Substitutions in an antibody Fv directed at a response regulator

A tryptophan on a short helix marked the site studied here, on a response regulator from Caulobacteraceae. All structures and binding outcomes were computed, not measured.

Target sequence: MNSRGRVLIAEDQALIAALIEATLDEEGYLVTTVHSGADAIAALGGSAPPFDVLVTDIRMEPGPDGWTVATAAREARPEIAVVYMTGDSMAAWRARGVAGSVLLAKPFVPEQVLAAIAGLLEGRADP

Starting Fv: VH: EVQLQQSGAELVRPGALVKLSCKASGFTIRVFFMHWVKQRPEQGLEWIGRIVPRRGDTIYDPKFQGKASITADTSSNTAYLQLSSLTSEDTAVYYCARMLFSYVNEYLDYWGQGTSVTVSS VL: DIQMTQSPASLSVSVGETVTITCRASENIGYSLAWYQQKQGKSPQLLVYAADLLADGVPSRFSGSGSGTQYSLKINSLQSEDFGNYYCQHGSFNSPWTFGGGTKLEIK

Structure prediction before any mutation:
């Protein structure tokens, strides 16, 4: 045992990624952090056991963006919880966000990521 | 089965102090945000403030600065609202609630049953 | 401060009718608006978040719309259990939150 769940963080800004990772680690999550969309997709395809949560930045250049990463995550595990992070306006989330996902606008405090994850995981029967 | 169980009704005198409790079950307040809302008889909802239980940080509506004090005890999974220098204007039902996020919208997804406070004349 | 002006203050309607409640923000708040229902003697309950997303378990006869400064909550084919008060709400993490003044919905 015995983690609260496995979290994949896809965030190309290293300081933001480190802060989120440290916060989730403190609260008992098993965290994998990648810094590109390509690495996120690779991690999703190779993980056993699969991830319970994807936390992804939307803009990750070069390579796949967070929309693409989230689609890949749902193809690998339809029930995966998805949290998007954006510095932009949120108009695209209405058109492109996977069902049941959460969008957090930057800047945020790490506790907002914790609450988003915890809220999404509450309704799950099986991971 | 998220639940917020609030303490019982209070009948208090003007000038007194009261501390209301809100015990959470089905989730850990440490990883969420807790809010307090006032509702005077036959009136609307007034936001009092919120706490970040993990760190103890609070924000209040300016009207409640000096009136309200919000605290949390993560070990007992309980949030508290303290009201001081009570007057008839403080007669109300007080709700605690849990905050969630979606988009830039912050909202209250679960509410306690409310605690009635009556300040006798 | 952002002010939320809600209208009408009250309505008396029959079961089966369609009702629209409006909320106006004093400045552009985008999609940062939620709606709550409070039945007589009960706590408020979330109906709509992000202006137009239904909370889990809310019947599809409820819908929210709007952005910017003008928002609506619509109830199609009103049911007897829809009686009560309705509130809009805006808030951000680092600022005080604001509720609308409320709409009392009375069933004839």
């Amino acid at each position: 045992m015995n983690s609260r769940g496995r979290v994949l963080i896809a965030e190309d800004q290293a300081l933001i990624a480190a802060l989120i990772e440290a916060t989730l680690d403190e609260e008992g999550y098993l965290v994998t952090t990648v810094h590109s969309g390509a690495d996120a997709i690779a991690a999703l395809g190779g993980s056993a056991p699969p991830f319970d949560v994807l936390v992804t930045d939307i803009r990750m250049e070069p390579g796949p963006d967070g929309w693409t990463v989230a689609t890949a995550a749902r193809e690998a595990r339809p029930e995966i919880a998805v949290v998007y992070m954006t510095g932009d306006s949120m108009a695209a989330w209405r058109a492109r966000g996977v069902a049941g996902s959460v969008l957090l606008a930057k800047p945020f405090v790490p506790e907002q990521v914790l609450a988003a994850i915890a809220g999404l995981l509450e309704g799950r029967a099986d991971p | 089965e998220v639940q917020l169980q609030q303490s019982g009704a209070e009948l208090v005198r003007p000038g007194a102090l009261v501390k209301l409790s809100c015990k959470a079950s089905g989730f850990t307040i440490r990883v969420f945000f807790m809010h307090w809302v006032k509702q005077r008889p036959e009136q609307g909802l007034e936001w009092i403030g919120r706490i970040v239980p993990r760190r103890g940080d609070t924000i209040y509506d300016p009207k409640f600065q000096g009136k309200a004090s919000i605290t949390a005890d993560t070990s007992s999974n309980t949030a508290y609202l303290q009201l001081s220098s009570l007057t008839s204007e403080d007669t109300a039902v007080y709700y605690c609630a849990r905050m969630l996020f979606s988009y830039v919208n912050e909202y209250l997804d679960y509410w306690g049953q409310g605690t009635s406070v009556t300040v006798s004349s | 401060d952002i002010q939320m002006t809600q209208s009408p203050a009250s309505l008396s309607v029959s079961v089966g009718e369609t009702v629209t409640i409006t909320c106006r923000a004093s400045e552009n708040i985008g999609y940062s608006l939620a709606w709550y229902q409070q039945k007589q003697g009960k706590s408020p309950q979330l109906l709509v978040y992000a202006a137009d997303l239904l909370a889990d378990g809310v019947p599809s006869r409820f819908s929210g719309s709007g952005s910017g400064t003008q928002y609506s909550l619509k109830i199609n084919s009103l049911q007897s259990e829809d009686f009560g008060n309705y509130y809009c709400q805006h808030g951000s993490f680092n600022s005080p939150w604001t509720f609308g003044g409320g709409t009392k919905l009375e069933i004839k």

Numbering ran sequentially along each chain, without an antibody numbering scheme. Each step was compared with the parent sequence, the best design up to that point, and substitutions were carried forward only where stated.

Step 1. Heavy R54→K + heavy V104→L altered a CDR-H2 arginine salt-bridged to target E26, E27 and E111 and a CDR-H3 valine against target M90. The pair was predicted to weaken binding. The leucine added target A105, but the lysine lost the E111 bridge, possibly because its single amino group spans fewer carboxylates than a guanidinium.

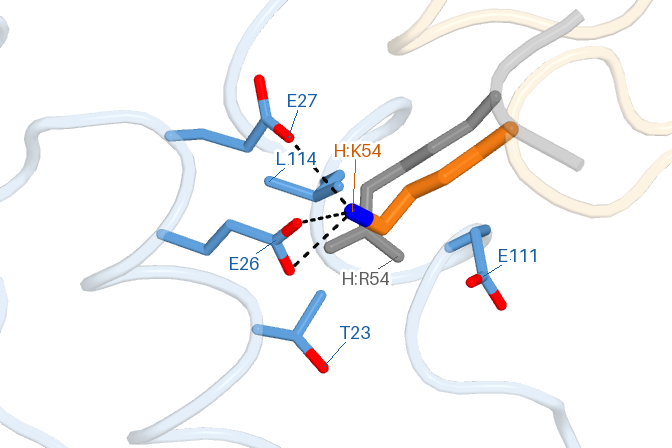
Heavy R54→K near target E26, E27 and E111, with the old side chain gray, the new one orange and target residues blue. Each close-up shows one of several predicted models, with close polar atoms joined by dashes; the description keeps to bonds found in a majority of the models.

Step 2. Light F93→Y added a hydroxyl to a CDR-L3 ring lying against target V109 and Q112. In the model, the variant performed on par with the parent sequence. The tyrosine kept only V109, suggesting that the Q112 contact was dispensable.

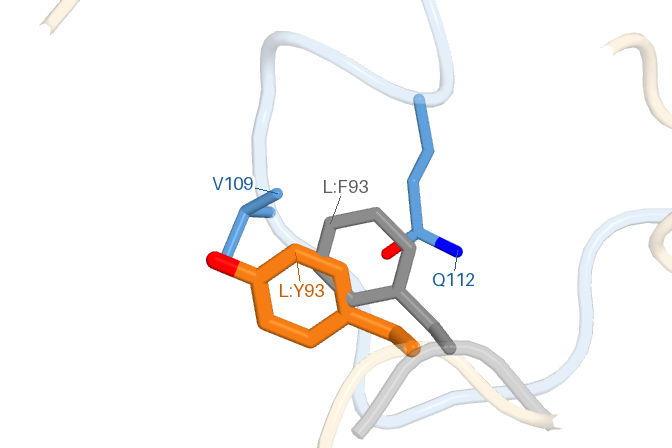
Light F93→Y near target V109 and Q112.

Step 3. Heavy F32→N + heavy V104→T placed polar groups where the CDR-H1 ring had covered target A118 and G119 and the valine had met target M90. Predicted binding persisted unchanged. Both new residues merely grazed the target, but heavy Y103 gained target T86 and a hydrogen bond to the D88 backbone, perhaps compensating.

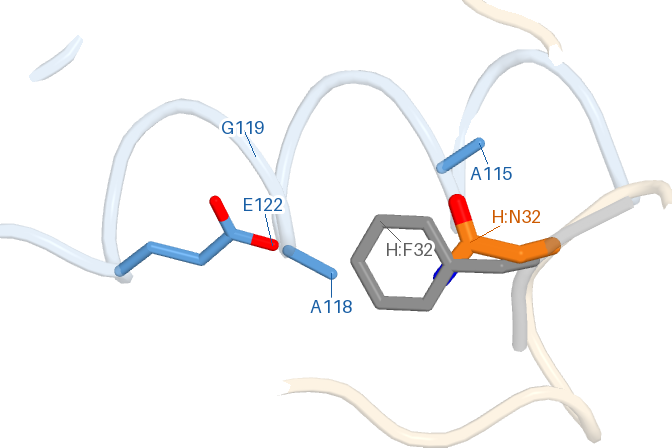
Heavy F32→N near target A115, A118 and G119.

Step 4. Heavy F33→T + light F93→W shrank a CDR-H1 residue touching target E111, Q112 and A115 and enlarged the ring beside target V109 and Q112. With both in place, the target was predicted to be engaged about as well as before. The threonine made no lasting contact, while the tryptophan met V109 and E111. Added heavy Y103 contacts may have offset the loss.

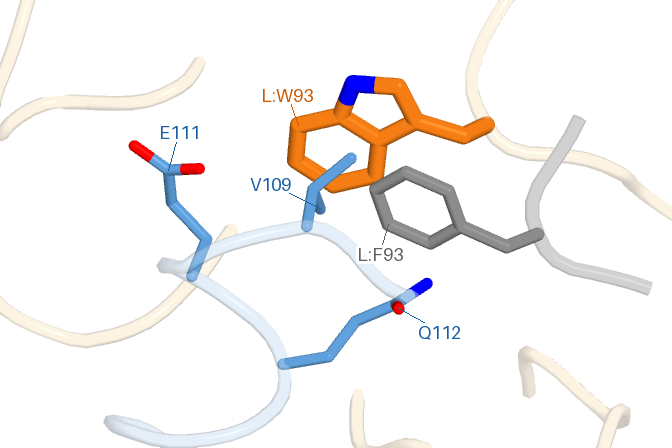
Light F93→W near target V109, E111 and Q112.

Step 5. Heavy R55→L + light Y31→D replaced a CDR-H2 arginine paired with target E111 and a CDR-L1 tyrosine against target R94. The prediction was a large loss in binding. The Fv adopted a different pose, with the leucine on target A18 and L19 and the aspartate disengaged. Local contacts could not show which substitution caused the shift.

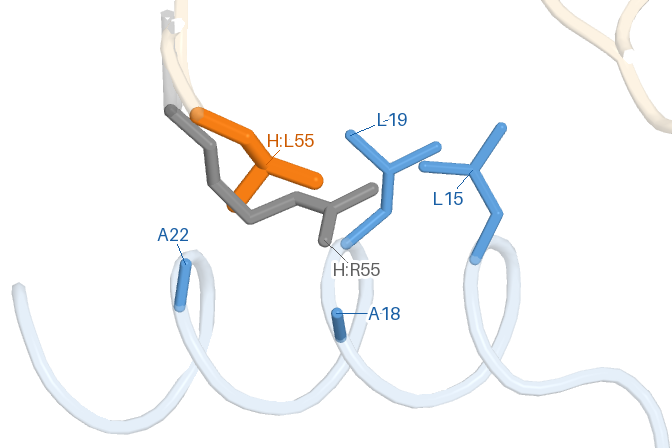
Heavy R55→L near target A18 and L19, with the earlier binder superposed on the variant's pose.

Step 6. Heavy Y103→K + light F93→L removed two rings. The CDR-H3 tyrosine had touched target M90, W93, R94 and L103, and the phenylalanine target V109 and Q112. The variant performed worse than the parent sequence in the prediction. The lysine kept M90 and W93 but lost the backbone hydrogen bond to L103, and the leucine kept only Q112. A flexible cation probably suited the largely nonpolar patch poorly, although neither substitution was isolated.

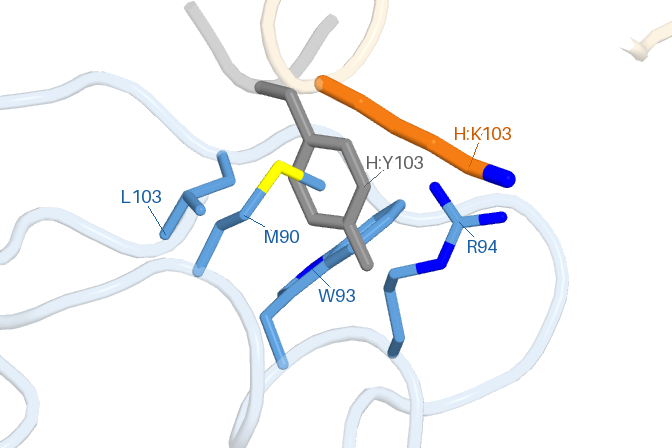
Heavy Y103→K near target M90, W93, R94 and L103.

Step 7. Light A50→Y enlarged a CDR-L2 residue whose backbone hydrogen-bonded to target R94. Computed binding stayed about level. The ring rested against R94 and the hydrogen bond disappeared, apparently an even exchange.

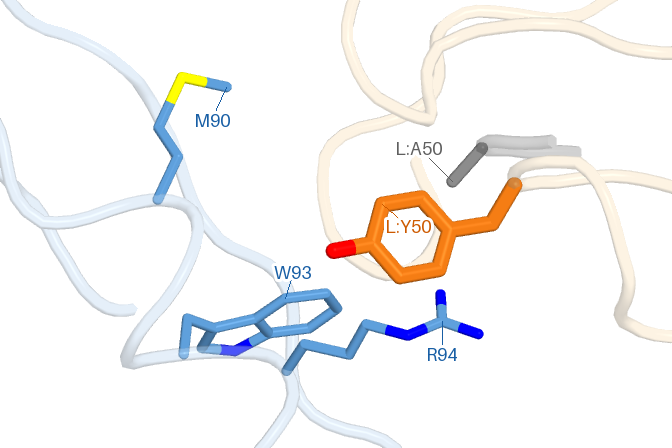
Light A50→Y near target M90, W93 and R94.

Step 8. Heavy V31→Y + heavy F101→L changed a CDR-H1 valine that touched target E27 and backbone-bonded to A115, and a CDR-H3 ring against target L104, Q112 and A115. Modelled engagement matched that of the parent sequence. The tyrosine met R4 and E27 without the backbone bond, and the leucine kept only Q112. Neither original side chain seemed essential.

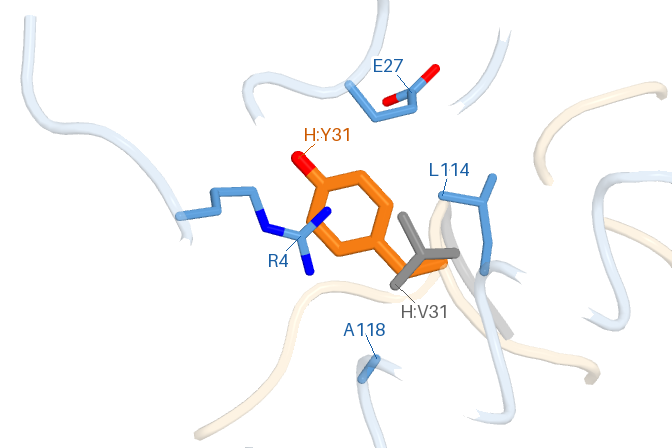
Heavy V31→Y near target R4, E27, L114 and A118.

Step 9. Light Y31→W enlarged the ring beside target R94. The substitution was predicted to be neutral for binding. The tryptophan still lay against R94, as aromatic faces often do with arginine, but found no additional partner.

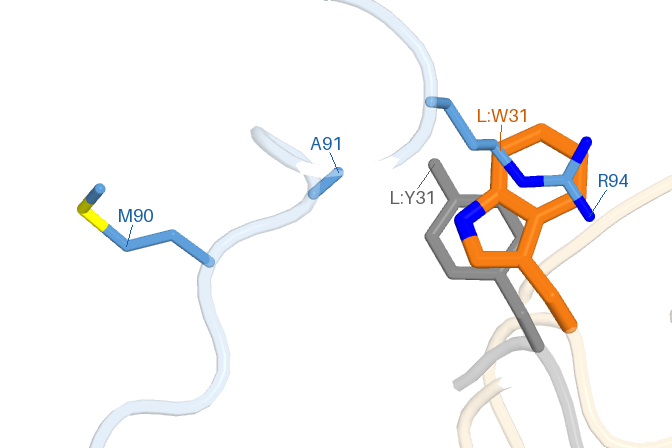
Light Y31→W near target M90, A91 and R94.

Step 10. Light Y31→F removed the hydroxyl from the same ring beside target R94. The modelled variant performed much like the parent sequence. The contact survived, suggesting that any of the three rings sufficed.

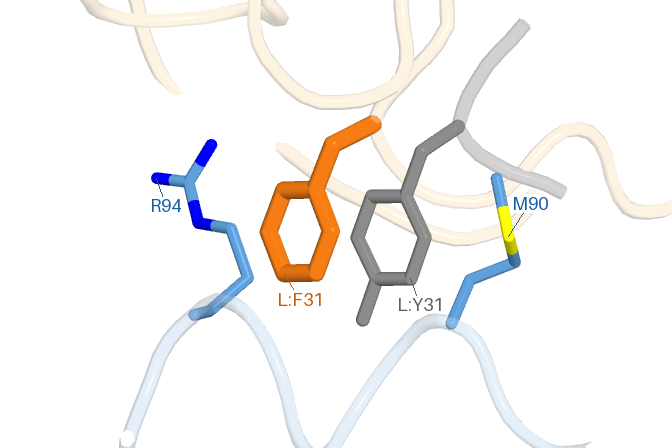
Light Y31→F near target M90 and R94.

Step 11. Heavy R54→K + heavy L100→T altered the arginine bridging target E26, E27 and E111 and a CDR-H3 leucine that skimmed target A115 and G119. Predicted binding deteriorated. The threonine remained marginal, and the lysine again lost the E111 bridge, although heavy R30 gained one to E26 as it had in step 1. The recurrence implicated the lysine without proving it responsible.

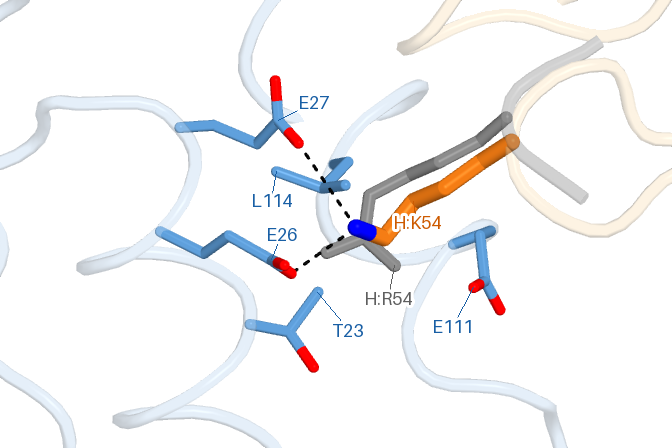
Heavy R54→K near target E26, E27, E111 and L114.

Step 12. Heavy V52→Q + heavy R55→S changed two CDR-H2 residues touching target E111, the arginine through a salt bridge. The target was predicted to be engaged better than before, and both were carried forward. The glutamine stayed against E111, the serine only brushed it, and heavy V31 gained target L114. The contacts did not explain the gain, but the heavy R55 bridge appeared expendable.

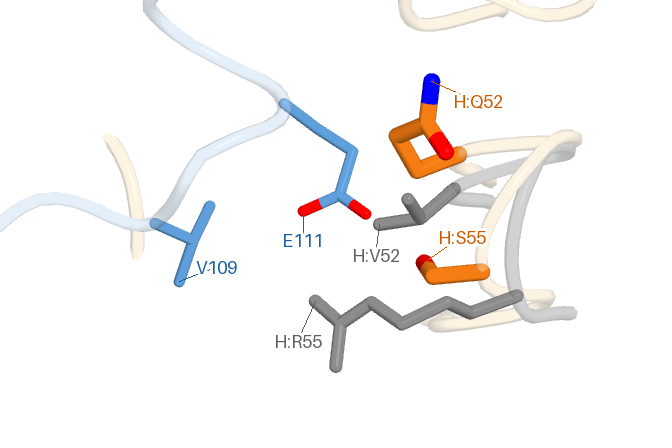
Heavy V52→Q + heavy R55→S near target V109 and E111.

Step 13. Heavy F27→S + heavy R54→H replaced a CDR-H1 ring that grazed target E122 and the arginine bridging target E26, E27 and E111. The pair was predicted to be strongly detrimental to binding, and no reliable pose emerged. Histidine, shorter and mostly uncharged, would serve those glutamates poorly, but losing the phenylalanine might also have unsettled CDR-H1.

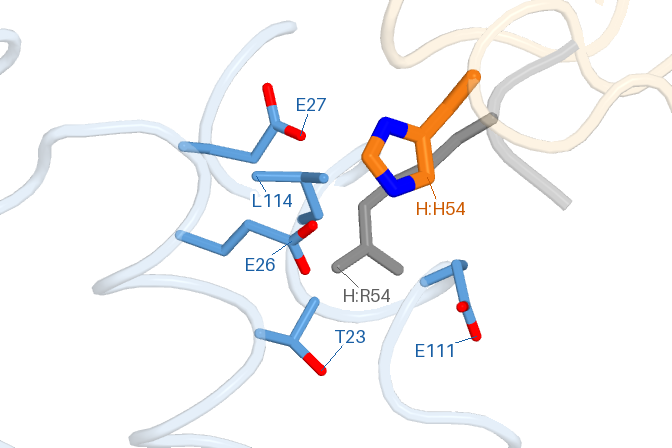
Heavy R54→H with target E26, E27, E111 and L114.

Step 14. Heavy S102→L + light G30→N changed residues in CDR-H3 and CDR-L1, neither in sustained contact with the target. The variant outperformed the parent sequence in the prediction, and both were carried forward. The leucine settled against target M90, W93, V102 and L103, while heavy Y103 left W93 and gained T86. The asparagine made no steady contact, so burial of nonpolar surface by the leucine was the likelier cause.

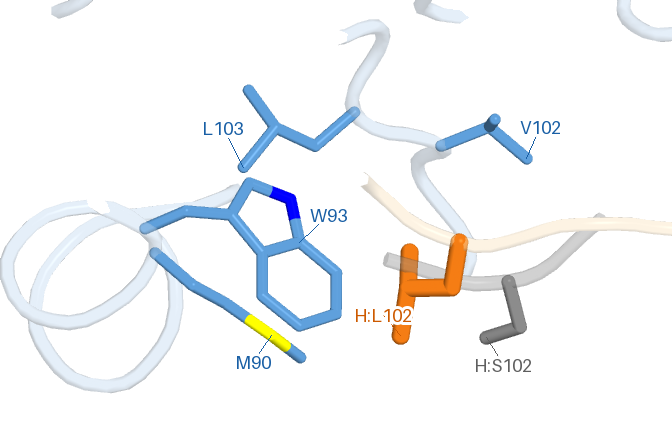
Heavy S102→L near target M90, W93, V102 and L103.

Step 15. Heavy M99→A shortened a CDR-H3 residue with no persistent target contact. Predicted binding improved, and the substitution was carried forward. The alanine also stayed clear of the target, but heavy Y103 gained a backbone hydrogen bond to target A105, while heavy F101 lost target L104, A115 and A116. The effect was probably indirect, through the shape of the loop.

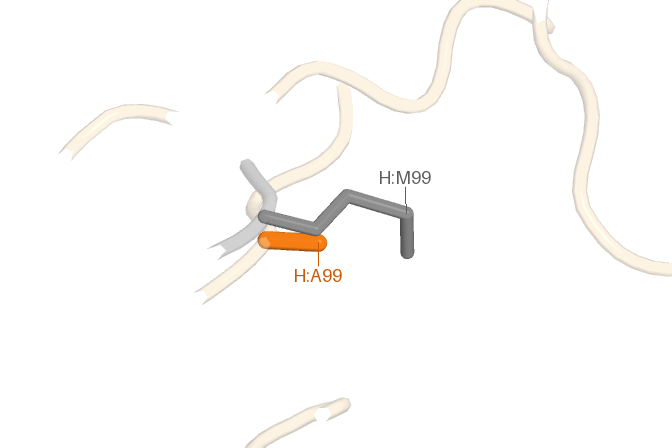
Heavy M99→A, with no target residue close enough to be drawn.

Step 16. Heavy L102→G removed the side chain lying against target M90, W93, V102 and L103. Modelled engagement was far poorer than with the parent sequence. The glycine scarcely reached V102 and L103, and heavy Y103 lost target T86, D88 and S89. The leucine had probably both covered the patch and steadied its neighbor, and glycine's flexibility may have added to the cost.

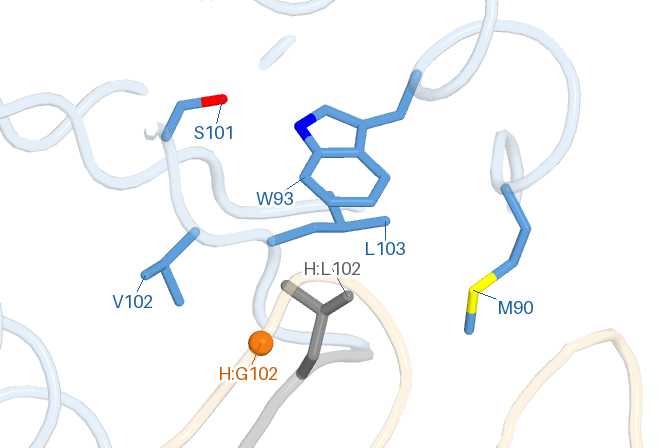
Heavy L102→G near target M90, W93, V102 and L103.

Step 17. Heavy R54→K + heavy Y103→V altered the arginine bridging target E26, E27 and E111 and the tyrosine, which by then touched target T86, S89, M90, L103 and A105 and hydrogen-bonded to the D88, L103 and A105 backbones. The prediction was a large loss in binding. The lysine bridged only E26. The valine met M90, W93 and L103 and kept only the L103 hydrogen bond, while heavy L102 lost W93 and L103. Weakening both regions together plausibly accounted for the size of the drop.

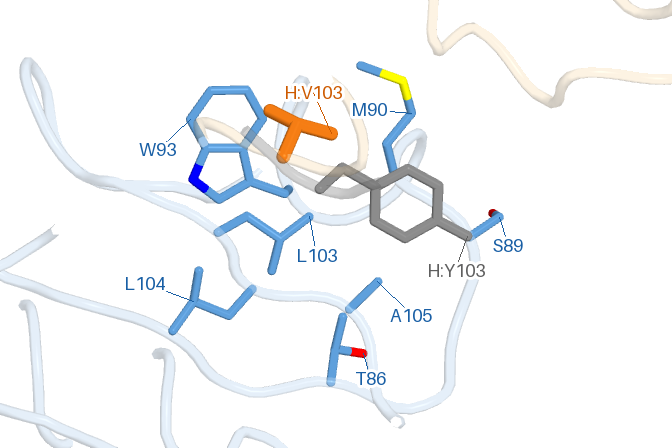
Heavy Y103→V near target T86, S89, M90, W93, L103 and A105.

The best design was that of step 15, carrying heavy V52→Q + heavy R55→S + heavy M99→A + heavy S102→L + light G30→N. It was predicted to bind far better than the starting Fv, with a confidently modelled interface.

Final Fv: VH: EVQLQQSGAELVRPGALVKLSCKASGFTIRVFFMHWVKQRPEQGLEWIGRIQPRSGDTIYDPKFQGKASITADTSSNTAYLQLSSLTSEDTAVYYCARALFLYVNEYLDYWGQGTSVTVSS VL: DIQMTQSPASLSVSVGETVTITCRASENINYSLAWYQQKQGKSPQLLVYAADLLADGVPSRFSGSGSGTQYSLKINSLQSEDFGNYYCQHGSFNSPWTFGGGTKLEIK

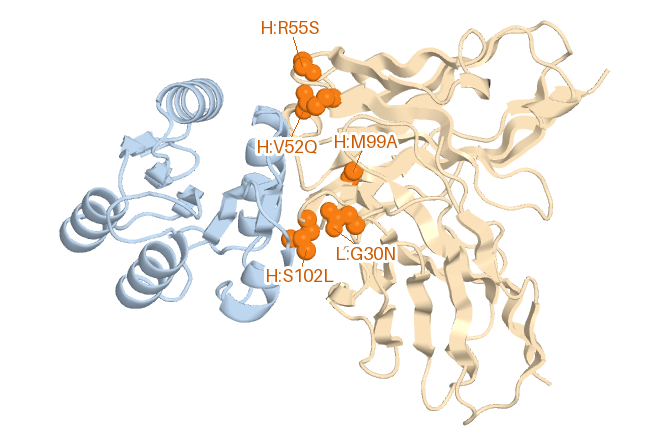
The final complex, with the target pale blue, the binder pale orange and side chains differing from the start as orange spheres.

Overall, the predictions favored a nonpolar side chain such as leucine at heavy 102, covering target M90, W93, V102 and L103. Beside it they favored tyrosine at heavy 103, hydrogen-bonded to the target backbone at D88, L103 and A105, and a small residue at heavy 99. Target E26, E27 and E111 appeared best served by arginine at heavy 54, whereas glutamine at heavy 52 with serine at heavy 55 was preferred to the original valine and arginine. Salt bridges from heavy R30, heavy R98 and light D52 to target E27, E122 and R94, respectively, were present but untested. Light 31, 50 and 93 accepted alternative aromatic residues without predicted gain.

The predictions argued against glycine at heavy 102. They also disfavored every variant that replaced heavy R54 or heavy Y103, and the combination of leucine at heavy 55 with aspartate at light 31, although these substitutions were only examined in pairs.